# Mutating a nanobody against diatom hemoglobin

The target is hemoglobin from Bacillariophyta: MSKQELQHRAYKASGVSYEESLRVTQLVPCLYKRLGYELGCEKLSQLFYDAVFEDTENVWFLNIFVSSTKREAVENQYRFFVQIFGGPDLYKQKKGKYTRLVGRHAAYPIGHTAADHWVKHMEDAMNEHPNLNKLHKSNNDDNDNNNKNDNNNRMNENNIIETKEAMRLYFRYTAHYIVVAKEYMRDDQLSGGTGVDEGRVW

The starting nanobody, numbered sequentially along its chain: QVQLQESGGGLVQAGGSLRLSCKASGIPVSLLRMTWYRQAPGKERELVALIKPSGKSGTVDSVKGRFTISRDNVQNTVYLEMNNLKPEDTAVYYCNAQVRRLNDEYWGQGTQVTVSS

All structures and binding outcomes here are computed predictions, not measurements.

## Ser57 to Ile and Thr59 to Ser

What do these CDR2 mutations do to the starting design?

Result: They are predicted to improve binding, and the variant becomes the current lead. The starting nanobody has no reliable placement, whereas this one settles with Ile57 grazing target Thr56 and Ser59 grazing target Val59. Such light contacts do not explain the gain.

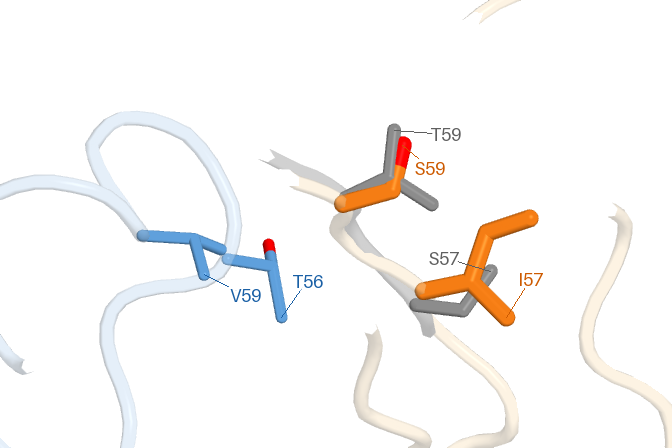
Ser57 to Ile and Thr59 to Ser, with old side chains gray, new ones orange, and target Thr56 and Val59 blue. Dashes in these pictures mark polar contacts in a single prediction; some don't hold up in repeat predictions, and the text doesn't count them.

## Leu102 to Ser

How does a small polar side chain fare at this CDR3 position?

Result: Predicted binding improves, and Ser102 is kept. Leucine only brushes target Lys70, while serine hydrogen-bonds to it through the backbone. Binder Arg101 also gains packing against target Asp50 and a salt bridge to target Glu54, although binder Arg100 stops packing on that glutamate. The smaller residue may let the loop settle differently.

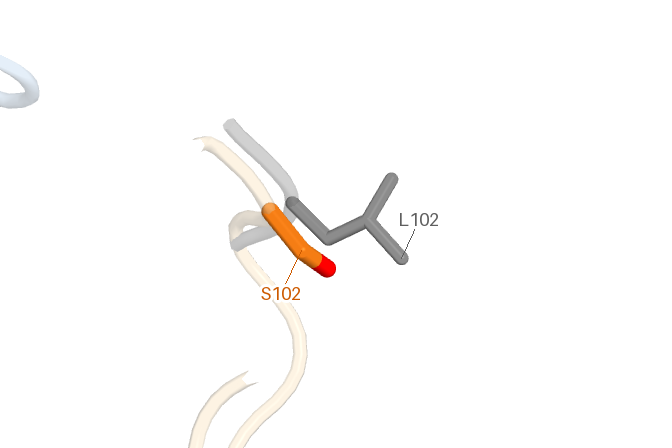
Leu102 to Ser, with no target residue near enough to draw.

## Gly58 to Lys, Arg101 to Gly and Asn103 to Asp

What happens when charges change in both CDR2 and CDR3?

Result: The variant is predicted to impair binding severely and is dropped. It cannot be placed reliably. In the current lead, Arg101 forms salt bridges with target Asp50 and Glu54, and Asn103 hydrogen-bonds to target Gln46. Making CDR3 more negative beside this acidic patch may be costly, but Lys58 could also contribute.

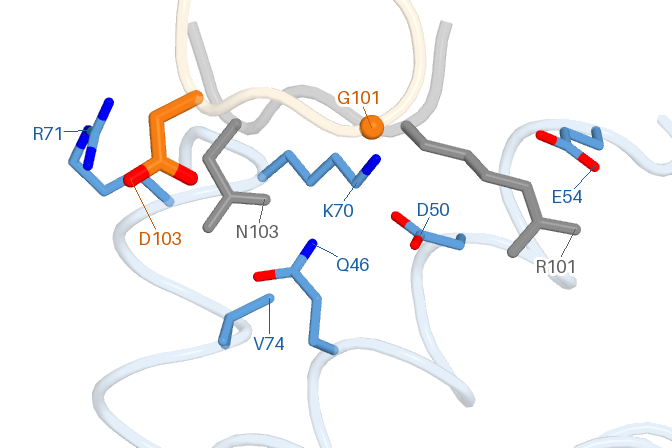
Asn103 to Asp and Arg101 to Gly, overlaid on the earlier pose near target Gln46, Asp50, Glu54 and Arg71.

## Ser59 to Val, Arg101 to Ser and Asn103 to Trp

What follows from these three uncharged replacements?

Result: Modelled binding is greatly impaired, so the current lead stands. Again no dependable complex emerges. Serine cannot reproduce the salt bridges of Arg101, and tryptophan may crowd the place Asn103 occupies by target Gln46 and Arg71. The individual effects cannot be separated.

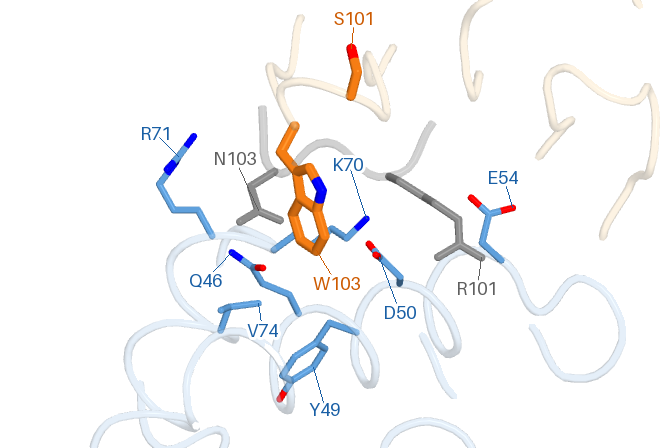
Asn103 to Trp and Arg101 to Ser, near target Gln46, Asp50, Glu54 and Arg71.

## Lys52 to Arg and Arg100 to Lys

Does exchanging lysine and arginine matter when charge is preserved?

Result: A large impairment of binding is predicted, and the pair is discarded. In the current lead, Lys52 hydrogen-bonds to the backbone of target Glu54, while Arg100 forms a salt bridge with its side chain. The variant has no trustworthy placement to show which change matters.

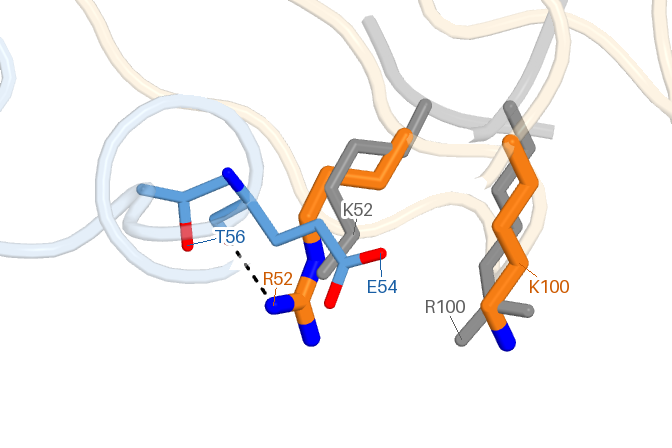
Lys52 to Arg and Arg100 to Lys, with target Glu54 and Thr56.

## Lys52 to Arg

What does this mutation do alone?

Result: It is predicted to improve binding and joins the current lead. Arg52 retains the hydrogen bond to the backbone of target Glu54. Binder Arg33 gains salt bridges to target Asp50 and Glu54, while binder Arg101 releases that aspartate, so the benefit may be indirect. The preceding loss probably involves Lys100, alone or combined with Arg52.

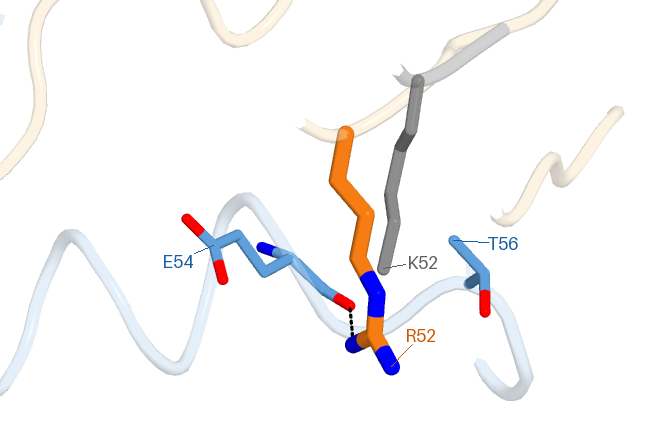
Lys52 to Arg, beside target Glu54 and Thr56.

## Arg33 to Tyr, Ser59 to Met, Val99 to Trp and Asn103 to Glu

How does the nanobody respond to mutations in all three CDRs?

Result: Predicted binding is sharply impaired, and none is kept. No convincing placement remains. Tyrosine cannot replace the salt bridges from Arg33 to target Asp50 and Glu54, and Glu103 adds negative charge nearby. Bulky Trp99 might also disturb the backbone hydrogen bond that Val99 makes to target Lys70.

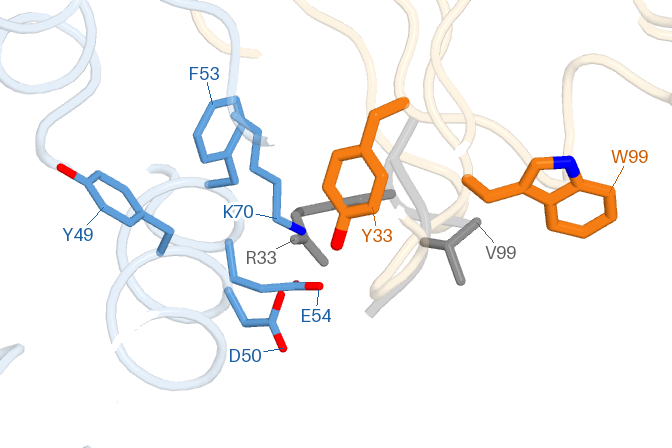
Arg33 to Tyr and Val99 to Trp, near target Asp50, Phe53, Glu54 and Lys70.

## Ser54 to Asp, Ile57 to Thr and Gln98 to Leu

What comes of a more polar CDR2 and a more hydrophobic CDR3?

Result: Together these are predicted to improve binding, and all carry forward. Like the glutamine, Leu98 rests against target Phe53 and Lys70, where a nonpolar side chain may better suit the ring and lysine's hydrocarbon stem. Binder Asp54 makes no lasting contact, and Thr57 only skims target Thr56. Binder Arg52 and Lys56 gain packing on that threonine, while binder Arg33 loses its salt bridges. No single mutation can be credited.

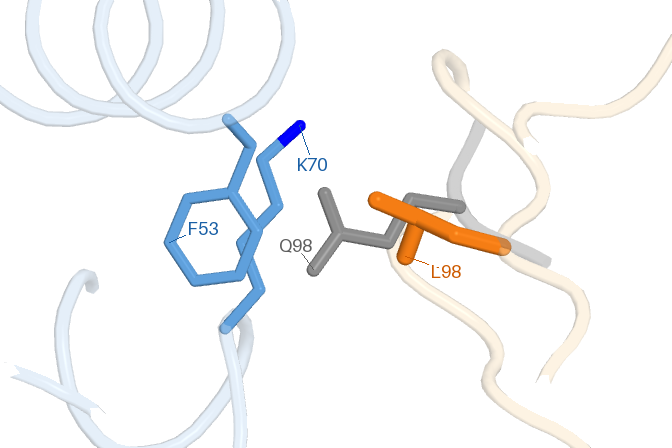
Gln98 to Leu, with target Phe53 and Lys70.

## Gly58 to Ser

What is the effect of adding a small side chain here?

Result: Serine is predicted to impair binding greatly, so glycine stays. Gly58 lightly touches target Thr56 and Val59. Ser58 adds a hydrogen bond to that threonine's backbone, but packing is lost between binder Arg52 and target Glu54, and between binder Val60 and target Val59. Glycine may permit a backbone shape that its neighbours need.

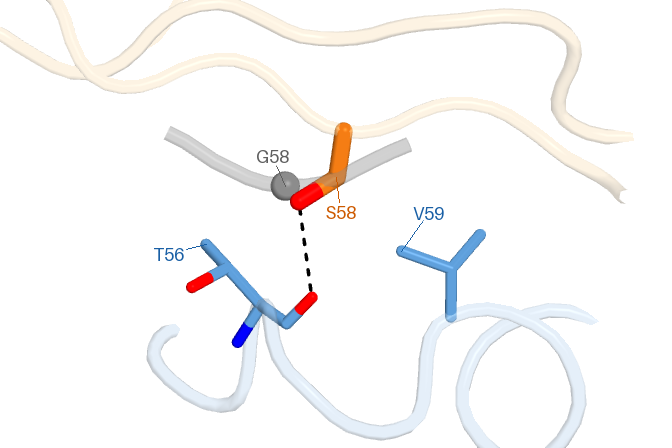
Gly58 to Ser, with target Thr56 and Val59.

## Asn103 to Glu

How does this acidic replacement behave by itself?

Result: Computed binding is heavily impaired, and Asn103 remains. Asparagine hydrogen-bonds to target Gln46 and Lys70. Glutamate forms a salt bridge with the lysine but loses the glutamine bond and lies close to target Asp50. Repulsion there, along with lost CDR2 contacts, may outweigh the new bridge.

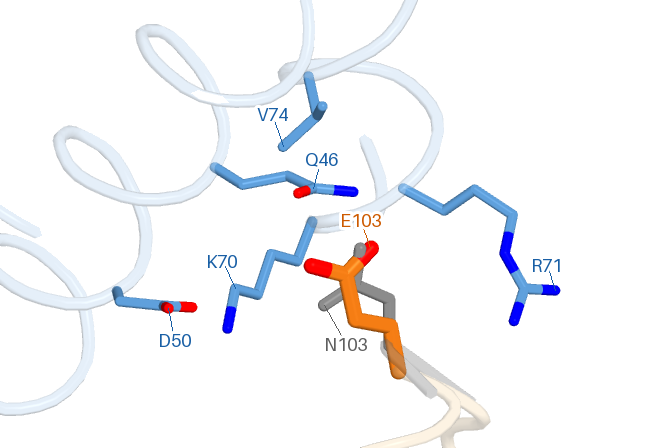
Asn103 to Glu, near target Gln46, Asp50, Lys70 and Arg71.

## Leu98 to Ser, Asn103 to Tyr and Glu105 to Asp

What if two CDR3 side chains shrink while another grows?

Result: This is predicted to impair binding and is set aside. Tyr103 hydrogen-bonds to target Glu42 and lies against target Arg71, Val74 and Glu75. However, Ser98 gives up leucine's packing on target Phe53 and Lys70, and Asp105 loses glutamate's contacts with target Thr69 and Lys70. The shorter side chains probably cannot reach.

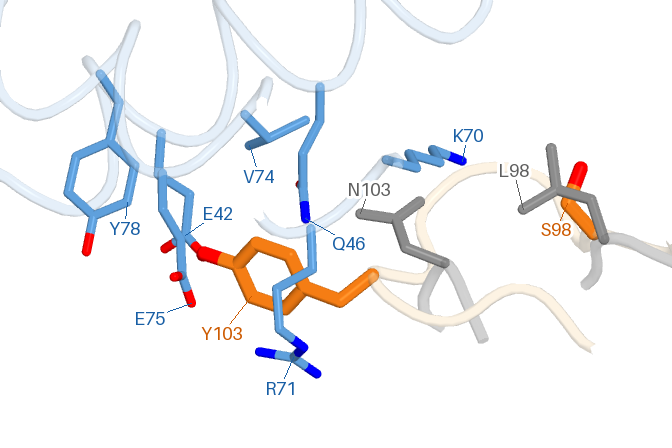
Asn103 to Tyr and Leu98 to Ser, near target Glu42, Lys70, Arg71, Val74 and Glu75.

## Leu31 to Thr and Arg101 to Gly

What does trimming these CDR1 and CDR3 residues do?

Result: Predicted binding is essentially unchanged, and the current lead is retained. Neither residue at binder position 31 steadily touches the target. By now Arg101 has no stable contact either, which may explain why it is dispensable here. Gly101 adds a backbone hydrogen bond to target Asp50, while other contacts come and go.

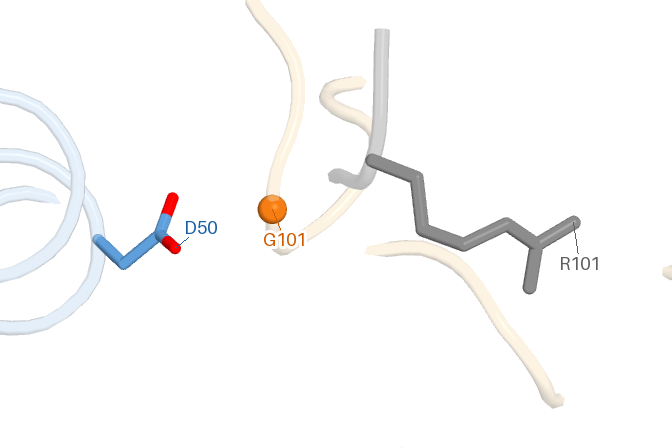
Arg101 to Gly, beside target Asp50.

## Arg100 to Pro

How does proline compare with arginine in this loop?

Result: Modelled binding stays about level, and the mutation is not adopted. Proline loses the salt bridges to target Asp50 and Glu54, but binder Arg101 picks up one to that glutamate, possibly compensating.

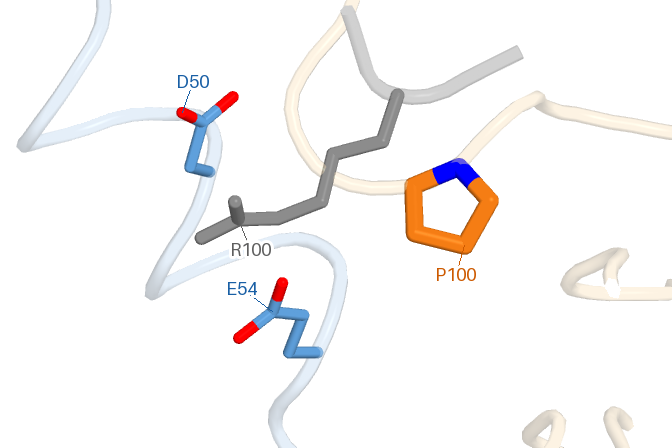
Arg100 to Pro, with target Asp50 and Glu54.

## Arg52 to Tyr and Thr57 to Gln

What do an aromatic ring and an amide bring to CDR2?

Result: They are expected to impair binding, so neither is kept. Tyr52 still lies against target Glu54 and Thr56, but its hydrogen bond moves to the backbone of target Asp55. Gln57 makes no steady contact, and packing on target Val59 is lost elsewhere. Removing a positive charge beside acidic residues may contribute.

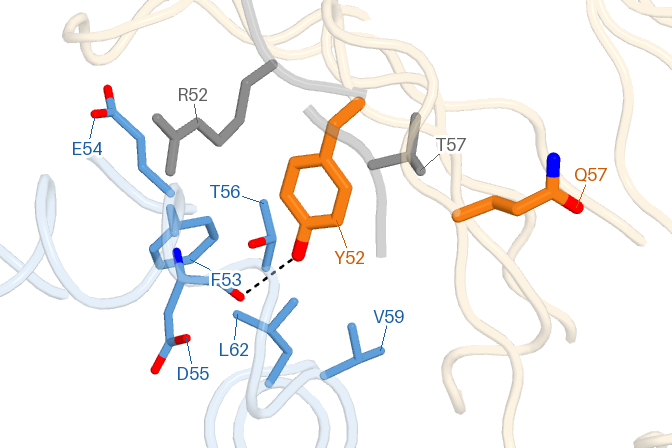
Arg52 to Tyr and Thr57 to Gln, near target Glu54, Asp55, Thr56 and Val59.

## Pro53 to Ala, Ser59 to Thr, Arg100 to Pro and Arg101 to Gly

What happens when both CDR3 arginines are replaced alongside two CDR2 residues?

Result: The combination is predicted to improve binding and becomes the current lead. Ala53, like the proline, has no steady contact, and Thr59 just brushes target Val59. Pro100 and Gly101 touch the target lightly. The salt bridges of Arg100 disappear, but binder Arg52 gains one to target Glu54, and the backbone bond of binder Ser102 shifts from target Arg71 to Lys70. Proline followed by glycine may favor a useful turn, although the CDR2 mutations could also matter.

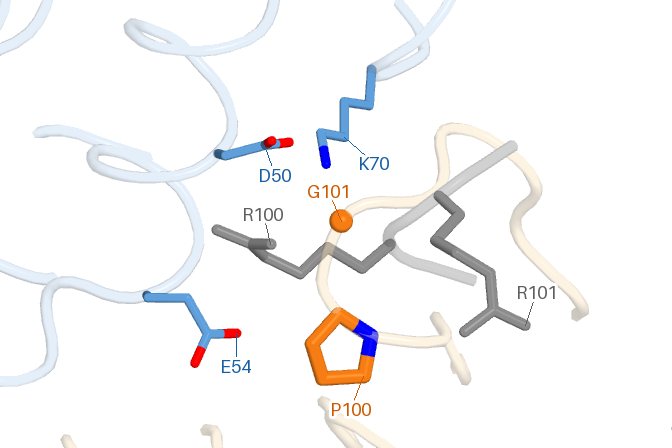
Arg100 to Pro and Arg101 to Gly, with target Asp50, Glu54 and Lys70.

## What the predictions favor

This last variant is the best overall, with a confidently modelled interface and far better predicted binding than the start: QVQLQESGGGLVQAGGSLRLSCKASGIPVSLLRMTWYRQAPGKERELVALIRADGKTGTVDSVKGRFTISRDNVQNTVYLEMNNLKPEDTAVYYCNALVPGSNDEYWGQGTQVTVSS

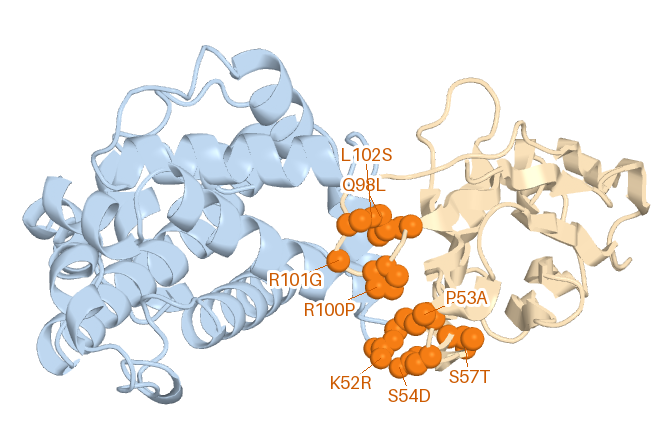
The final complex, with the target pale blue, the binder pale orange and side chains that differ from the start as orange spheres.

Around target Phe53, Glu54 and Thr56, the predictions favor arginines at binder positions 33 and 52, which combine packing with hydrogen bonds to the target backbone. In CDR3 they favor nonpolar Leu98 and small Ser102 at target Lys70, and a neutral amide, Asn103, at target Gln46. Acidic Asp104 pairs with target Arg71, and Glu105 reaches the backbone of target Lys70.

The framework also contributes, though no variant tests it. Binder Tyr37 and Arg45 cover target Val66, binder Leu47 meets target Val59 and Leu62, and binder Glu44 pairs with target Arg104.

In the binder, the predictions argue against replacing Gly58, placing an acid at 103, or shortening Leu98 and Glu105, though that shortening is tested only in combination. A new hydrogen bond or salt bridge does not by itself improve predicted binding, and must be weighed against the contacts it displaces.